Scientist: The target is bacterial holo-[acyl-carrier-protein] synthase, which attaches the phosphopantetheine arm to acyl carrier protein. The site spans several helices and a neighbouring loop, and the binder is a helical minibinder of 75 residues.

The target's sequence is MPLSLSSWRGIFHGKMIYGIGIDIIKIARFERALGRWGERLYKKVFTLEELSFCLKKAQPGKHLALRFAAKEAFLKALGIGMFQGVAWKEIEILNDPLGRPQIRLMGEAERICRKKGIKEVFVSISHEEEYGIAQVLLEV

The starting binder is DDEEILYEFVKDWADDDDMDEELLRLAAKLILEQIREMGLDDLSGVTFGQFLDAMDKIAENSPDGAEVMYRVLAQ

This is the structural model for those sequences.
Amino acid sequence: MPLSLSSWRGIFHGKMIYGIGIDIIKIARFERALGRWGERLYKKVFTLEELSFCLKKAQPGKHLALRFAAKEAFLKALGIGMFQGVAWKEIEILNDPLGRPQIRLMGEAERICRKKGIKEVFVSISHEEEYGIAQVLLEV
Amino acid sequence: DDEEILYEFVKDWADDDDMDEELLRLAAKLILEQIREMGLDDLSGVTFGQFLDAMDKIAENSPDGAEVMYRVLAQ
């Protein structure tokens, strides 16, 4: 059977990277923003489930900052800014049973990913002292 | 029409039908001016963190700016 480039590209393109985004956040700076802008910021950025989870932690502001960084990293990976119709609550960071962060998409965020052919969304979050970092990878 | 984009966003953020429209437009203008002073000439690329930075800088730079930001964005 003769090999064709389109046939081989189809086989090897089953898993490709659409985009990668990274965000670094200074935790104390984000905590000050939460204090300054208050409940309006909480409600605009975080789902009730994210708030329920994070507010039970010893350092709630840290856990919220890390989720904020993940939402930012997701938007960077997708290549869109905050004024392009995706609400922050549409990008929800939840922990799986092993404590690893996962992203659940809703609304416009989900629709855009489906339209672009994105099959998987991966997230990794780390922190050290005053900084948090999140990385998001979008697989097609 | 960047100022109109920000006005609509700020109005949605405030989520208060009784909010003074002139105050909403002033907030949008201050935010746009601050974003441009930060070297961000294209709103399409502005991140959430950059938006929060602009809000913080306005609040830190003057008592009048702080009052506008607080009344519109902090509730």

Colleague: All structures and binding outcomes here are computed, not measured. Each step is compared with the current lead, initially the starting binder. Substitutions are always in the binder, and the partners we name for them belong to the target.

Scientist: The first step puts lysine in place of Ala14, whose backbone hydrogen-bonds to the target's Arg40; lysine in place of Phe48, which rests against Val45, Phe68 and Trp88; and arginine in place of Asp53, which pairs with Arg29. Keep or toss?

Colleague: Toss; predicted binding worsens. The pose shifts, Lys14 has no stable partner, Lys48 lies against Met82 and Trp88, and Arg53 faces the positive Arg29. Repulsion and charge in a greasy pocket may both contribute.

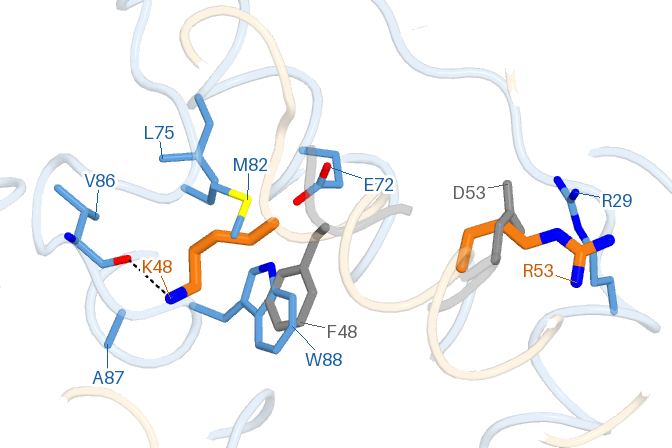
Lysine in place of Phe48 and arginine in place of Asp53 near the target's Arg29, Met82 and Trp88, with old side chains gray, new ones orange and target residues blue. In every panel, a dashed line is a polar contact in that particular model; the discussion ignores those that don't recur across predictions.

Scientist: Next come threonine in place of Leu43 and alanine in place of Leu73, which touch the target's Phe83 and Trp37 respectively, and leucine in place of Asp56, which bonds with Arg29, Arg36 and Trp37. Would this variant be preferred?

Colleague: No, the current lead is predicted to bind better. Thr43 and Ala73 keep their partners, but Leu56 only leans on Arg36 and Trp37. Lost salt bridges and smaller hydrophobic side chains could both matter.

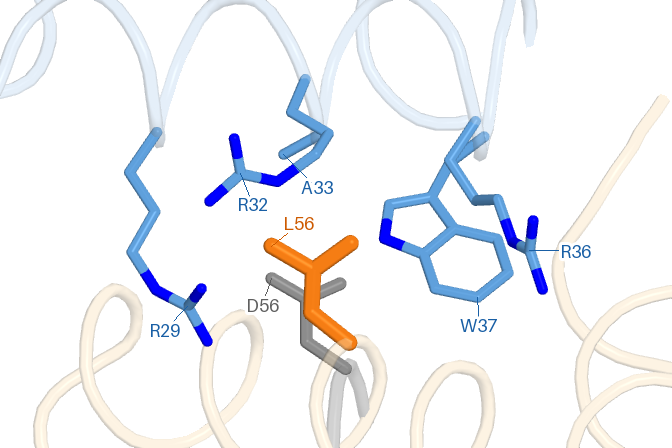
Leucine in place of Asp56, with the target's Arg29, Arg36 and Trp37.

Scientist: Take glycine in place of Ala14, by the target's Arg40; lysine in place of Leu52, which contacts Phe30 and Phe68; and glutamine in place of Glu60, which pairs with Arg36. Is the binder weaker?

Colleague: Yes, far weaker in the prediction. No reliable pose emerges, so new contacts are unknown. Burying lysine among aromatic rings is one plausible cause.

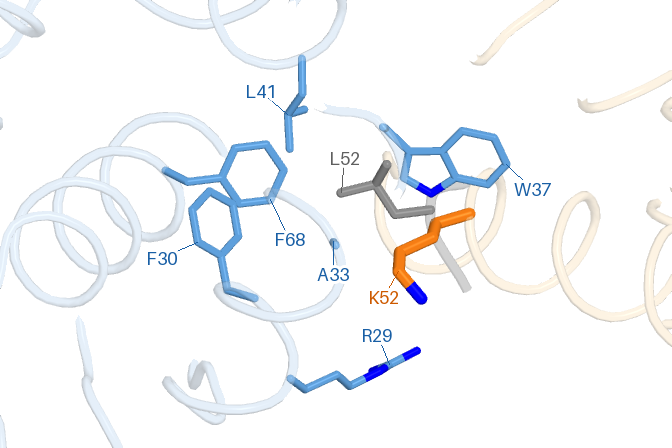
Lysine in place of Leu52, with the target's Phe30 and Phe68.

Scientist: Do histidine in place of the pocket residue Phe48 and valine in place of Ala74, which touches the target's Trp37, favour binding or disfavour it?

Colleague: Neither, the prediction suggests. His48 stays against Phe68 and Trp88 and adds a side-chain hydrogen bond to Glu72, while Val74 keeps Trp37. The pocket seems to tolerate a polar ring.

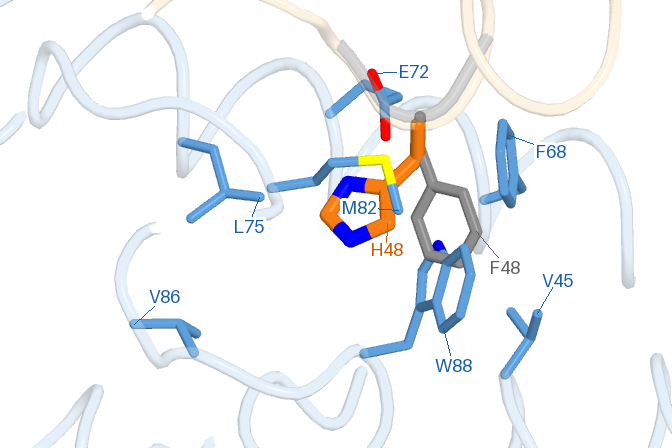
Histidine in place of Phe48, with the target's Phe68, Glu72 and Trp88.

Scientist: Consider glutamine in place of Phe48 and serine in place of Gly49, whose backbones both bond to the target's Glu72, plus threonine in place of the arginine-binding Asp56. Would dropping this variant mean missing a better binder?

Colleague: No, it should bind about the same. Gln48 hydrogen-bonds to Trp88, while Ser49 and Thr56 only graze the target. New contacts, including the binder's Tyr70 bonding to Arg36, may offset the losses.

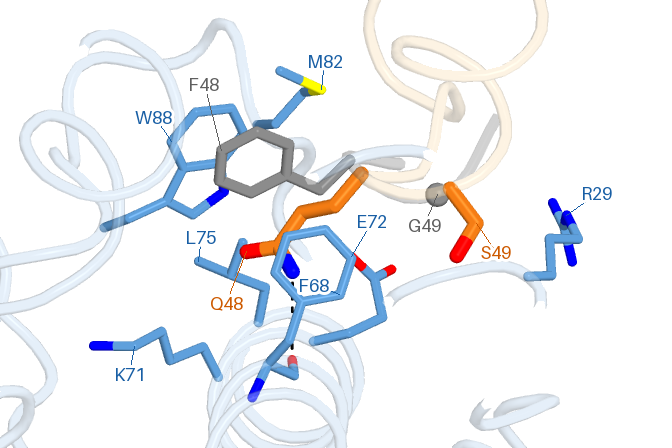
Glutamine in place of Phe48 and serine in place of Gly49, near the target's Phe68, Glu72 and Trp88.

Scientist: Now valine in place of Leu6 and glutamine in place of Leu43, both on the target's Phe83, and arginine in place of Tyr70, which brushes Trp37. Should this bind worse?

Colleague: No, predicted binding is about the same. Val6 still reaches Phe83, while Gln43 and Arg70 have no lasting contact. Other binder residues surround Phe83, perhaps making Leu43 dispensable.

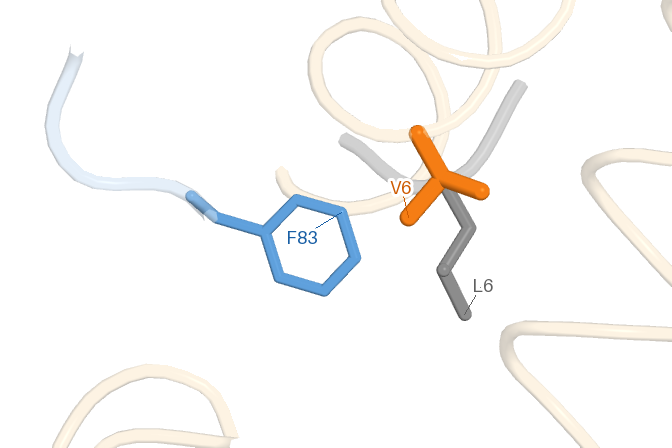
Valine in place of Leu6, with the target's Phe83.

Scientist: Another step pairs valine in place of Leu6, on the target's Phe83, with asparagine in place of Glu60, the partner of Arg36. Keep or toss?

Colleague: Keep; predicted binding improves, and this becomes the current lead. Val6 holds Phe83, Asn60 hydrogen-bonds to Arg36, and the binder's Val46 gains packing on Met82. Val6 brought no gain in its earlier combination, which hints at Asn60, but neither substitution is isolated.

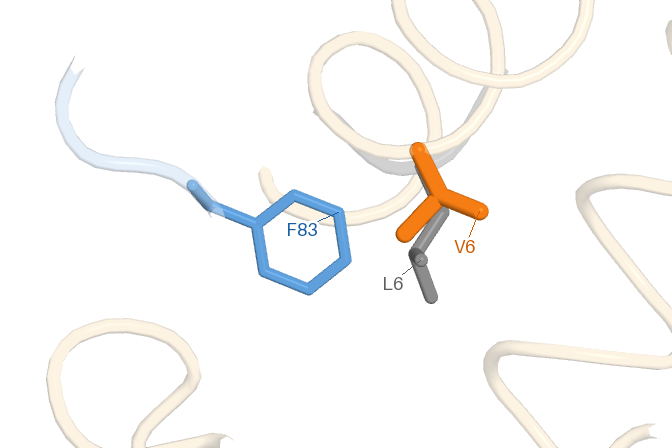
Valine in place of Leu6, beside the target's Phe83.

Scientist: On that background, take leucine in place of Phe9, which contacts the target's Met82, Phe83 and Trp88, and glutamate in place of Asp53, which pairs with Arg29. Is this preferred?

Colleague: No; neither design is predicted to bind better. Leu9 retains Met82 and Phe83 but loses Trp88, and Glu53 only skims Arg29. Leucine presumably preserves enough hydrophobic cover.

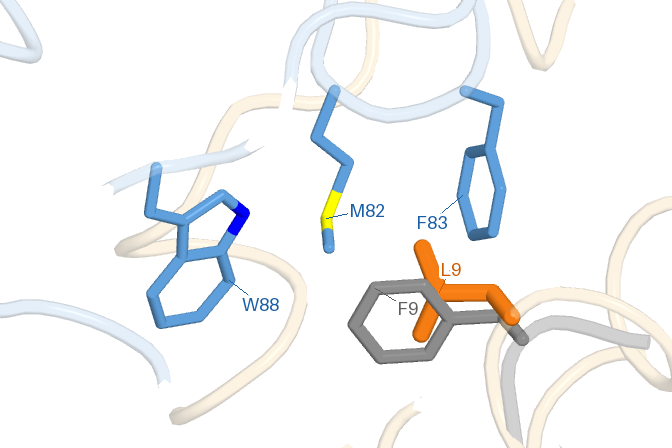
Leucine in place of Phe9, with the target's Met82, Phe83 and Trp88.

Scientist: Does valine in place of Ala14, bonded to the target's Arg40, with lysine in place of Phe48, in the pocket by Phe68 and Trp88, weaken binding?

Colleague: Yes, it is predicted to. Val14 loses the backbone bond, and Lys48 lies along Phe68, Glu72, Leu75 and Trp88 without forming a salt bridge. Burying that charge may be costly, though Val14 could share the blame.

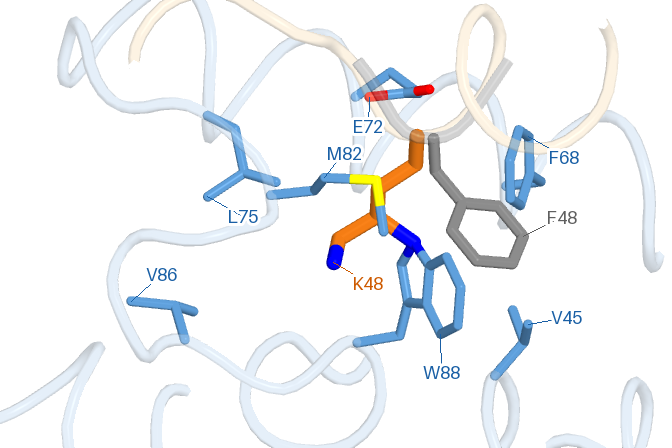
Lysine in place of Phe48, with the target's Phe68, Glu72, Leu75 and Trp88.

Scientist: Next are asparagine in place of Ser44, backbone-bonded to the target's Gly81; lysine in place of Asp56, bonded to Arg36 and Trp37; and glutamate in place of Ala74, on Trp37. Favourable or unfavourable?

Colleague: Strongly unfavourable, as modelled. Asn44 keeps its bond and touches Gln84, and Glu74 pairs with Arg36, but Lys56 disengages and the binder's Asn60 loses Arg36. Reversing the charge beside that arginine is a likely contributor.

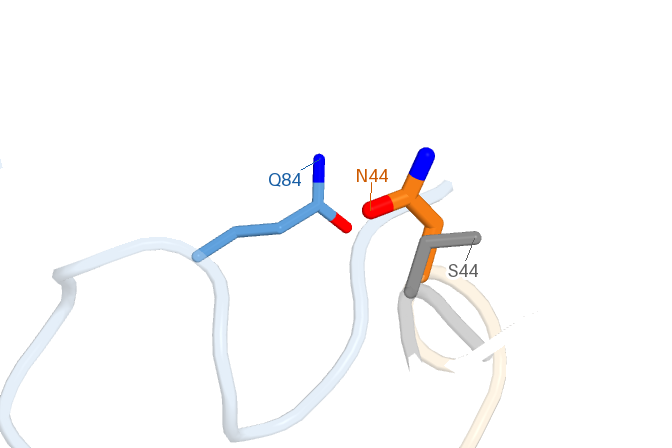
Asparagine in place of Ser44, with the target's Gln84.

Scientist: What about glutamate in place of Ile5, on the target's Phe83; leucine in place of Met19, which has no regular partner; and glutamate in place of Asn60, bonded to Arg36? Would dropping it forfeit a better binder?

Colleague: No, drop it; predicted binding declines. Glu5 scarcely reaches Phe83, and neither Leu19 nor Glu60 engages. An acid probably covers that ring poorly, and the restored glutamate at 60 does not recover its salt bridge.

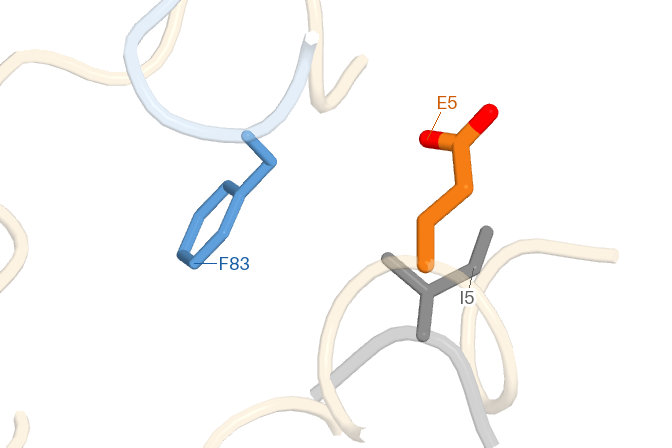
Glutamate in place of Ile5, with the target's Phe83.

Scientist: Should valine in place of Phe9, against the target's Met82, Phe83 and Trp88, with isoleucine in place of Ala74, on Trp37, bind worse?

Colleague: Yes, worse than the current lead, by prediction. Val9 reaches only Phe83, while Ile74 keeps Trp37 and adds a backbone bond to Arg40. The binder's Phe48 also leaves Leu41 and Val45, so rearranged packing may matter.

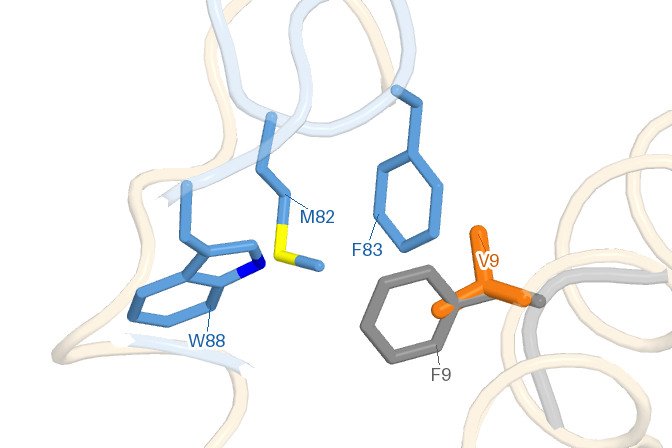
Valine in place of Phe9, with the target's Met82, Phe83 and Trp88.

Scientist: Now leucine in place of Met55, which rests on the target's Trp37, with lysine in place of Ala59 and glycine in place of Leu73, which both graze it. Keep or toss?

Colleague: Toss; predicted binding falls sharply. All remain near Trp37, but the binder's Asp56 and Asn60 lose hydrogen bonds to Trp37 and Arg36 respectively. Lysine near Arg36 may repel, and glycine may loosen its helix.

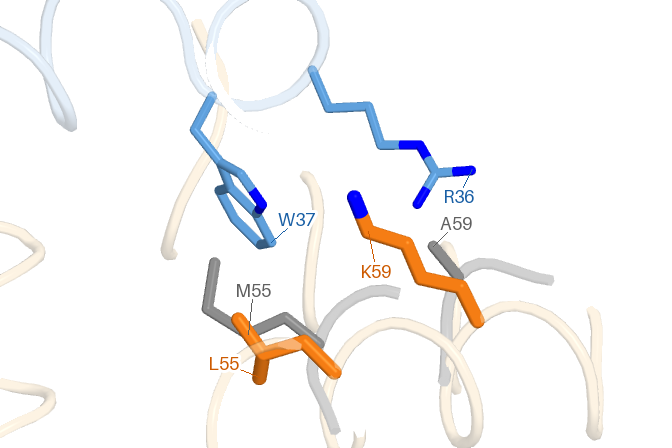
Lysine in place of Ala59 and leucine in place of Met55, with the target's Arg36 and Trp37.

Scientist: Take asparagine in place of Ala14, bonded to the target's Arg40; glutamate in place of Asp56, bonded to Arg36 and Trp37; and arginine in place of Leu73, lightly touching Trp37 and Arg40. Is this preferred?

Colleague: No, the current lead is expected to bind far better. Asn14 bonds to Arg40, but Glu56 hardly meets Arg36, and Arg73 brings positive charge right beside it. An attraction seems to give way to repulsion.

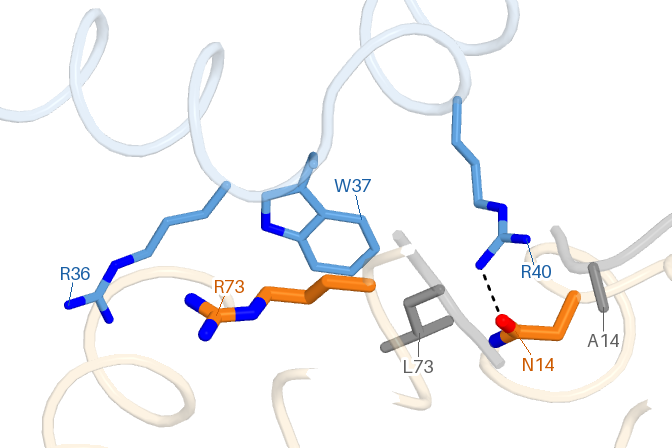
Arginine in place of Leu73 and asparagine in place of Ala14, with the target's Arg36, Trp37 and Arg40.

Scientist: Around the target's Trp37, Met55 and Ala74 make contact and Ala59 sits at the fringe. Do tyrosine in place of Met55, tyrosine in place of Ala59 and glutamate in place of Ala74 weaken binding?

Colleague: Yes, the prediction is weaker. Tyr55 and Glu74 lie against Arg36 and Trp37, Tyr59 finds no partner, and the binder's Ala14 loses Arg40. Added bulk may unsettle the fit.

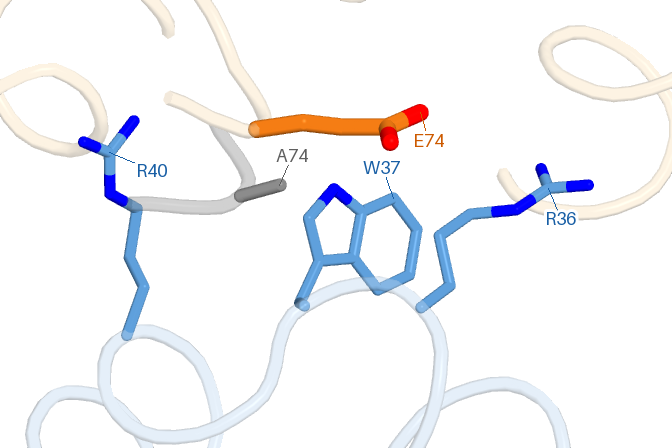
Glutamate in place of Ala74, with the target's Arg36, Trp37 and Arg40.

Scientist: Val46 bonds to the backbone of the target's Met82 and contacts Phe83, while Asn60 holds Arg36. Do tyrosine in place of Val46 and glutamate in place of Asn60 favour binding?

Colleague: They strongly disfavour it in the model. Tyr46 keeps the same partners, while Glu60 again lets go of Arg36. The contacts alone don't explain so large a drop.

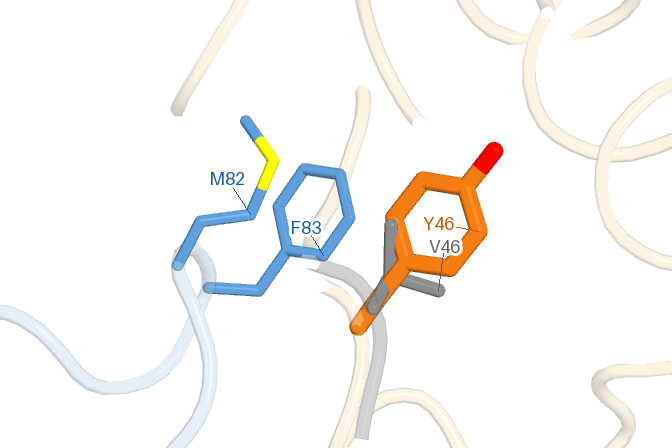
Tyrosine in place of Val46, with the target's Met82 and Phe83.

Scientist: Phe9 and Val46 both cover the target's Met82 and Phe83. Would skipping asparagine in place of Phe9 with isoleucine in place of Val46 mean missing a better binder?

Colleague: No, it should bind about equally. Asn9 hydrogen-bonds to the backbones of Phe83 and Gly85, and Ile46 keeps its backbone bond to Met82. Polar bonds apparently can compensate for the lost ring.

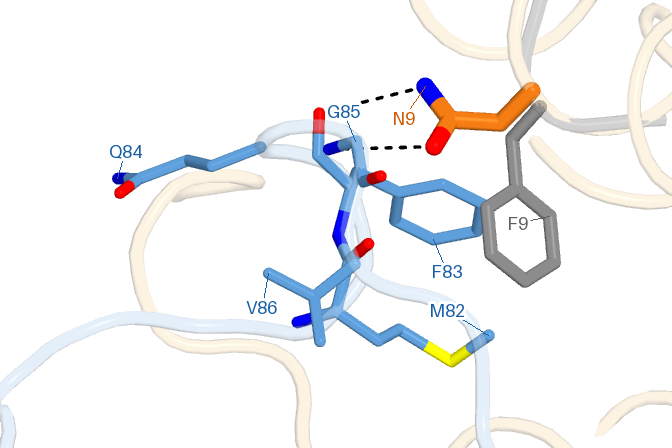
Asparagine in place of Phe9, with the old binder laid onto the new pose, near the target's Met82, Phe83 and Gly85.

Scientist: Consider serine in place of Ala14, bonded to the target's Arg40; alanine in place of Leu52, now loosely touching Phe30, Phe68 and their neighbours; and isoleucine in place of Met55, on Trp37. Should this bind worse?

Colleague: Yes, predicted binding is worse. Ser14 and Ile55 keep their partners, but Ala52 loses touch and the binder's Gly49 no longer bonds to Glu72. Even loosely packed, leucine may fill useful space.

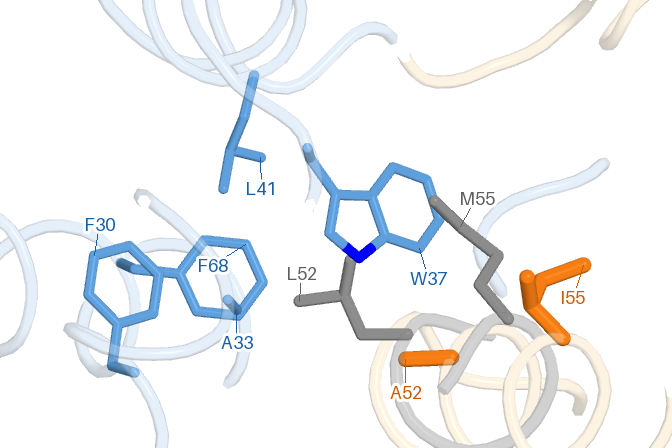
Alanine in place of Leu52 and isoleucine in place of Met55, with the target's Phe30, Trp37 and Phe68.

Scientist: Next are tryptophan in place of Phe48, in the target's Phe68 and Trp88 pocket; tryptophan in place of Phe51, on Met82 and Phe83; and phenylalanine in place of Leu73, skimming Trp37 and Arg40. Keep or toss?

Colleague: Keep; predicted binding improves, making this the current lead. Trp48 now also reaches Lys71, Leu75, Val86, Ala87 and Ile91, Trp51 retains its partners, and Phe73 settles against Trp37. Larger rings probably fill the site more fully, though their individual contributions are unresolved.

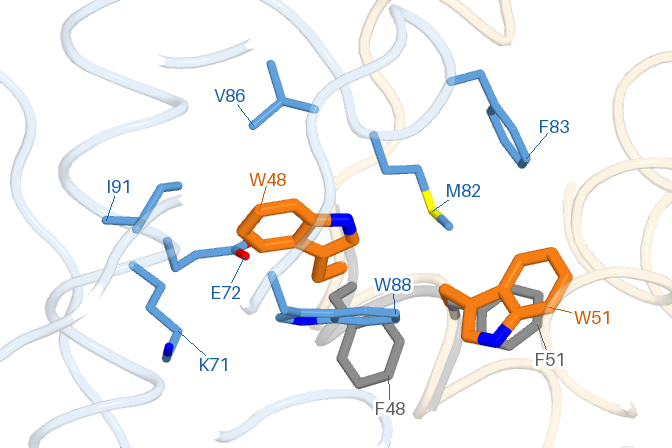
Tryptophan in place of Phe48 and of Phe51, with the target's Glu72, Met82, Phe83, Trp88 and Ile91.

Scientist: Which design is best overall?

Colleague: That one, carrying Val6, Trp48, Trp51, Asn60 and Phe73. It is predicted to bind far better than the start, with a confidently modelled interface.

Its sequence is DDEEIVYEFVKDWADDDDMDEELLRLAAKLILEQIREMGLDDLSGVTWGQWLDAMDKIANNSPDGAEVMYRVFAQ

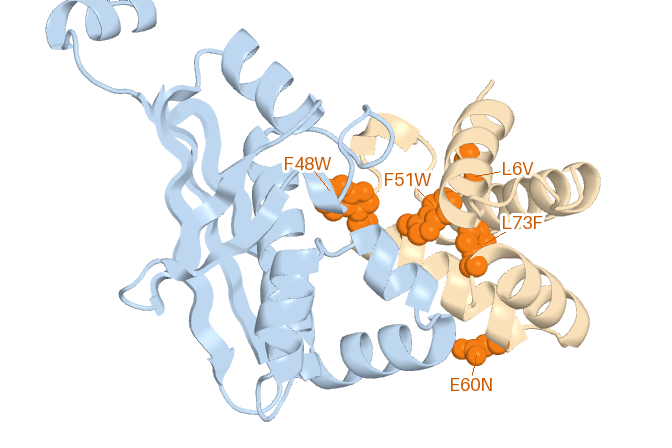
The whole final complex, with the target pale blue, the binder pale orange and side chains that differ from the start as orange spheres.

Scientist: So what does this target want from a binder?

Colleague: The predictions favour a large aromatic at binder position 48, in the pocket lined by the target's Phe68, Leu75 and Trp88; neutral polar residues there seem tolerable. They favour hydrophobic cover for the target's Met82 and Phe83 from positions 5, 6, 9, 46 and 51, though 9 also accepts asparagine. Leucine at 52 suits the target's Phe68, and methionine at 55 and phenylalanine at 73 suit its Trp37.

For polar contacts, they favour Asp53 facing the target's Arg29, Asp56 and Asn60 facing its Arg36, and Ala14 by its Arg40, along with backbone bonds from the binder's 44 and 46 to the target's loop. They disfavour lysine at 48 or 52, positive charge near the target's arginines, tyrosine at 46, and shrinking 52 or 73, although each of those warnings comes from substitutions made in combination.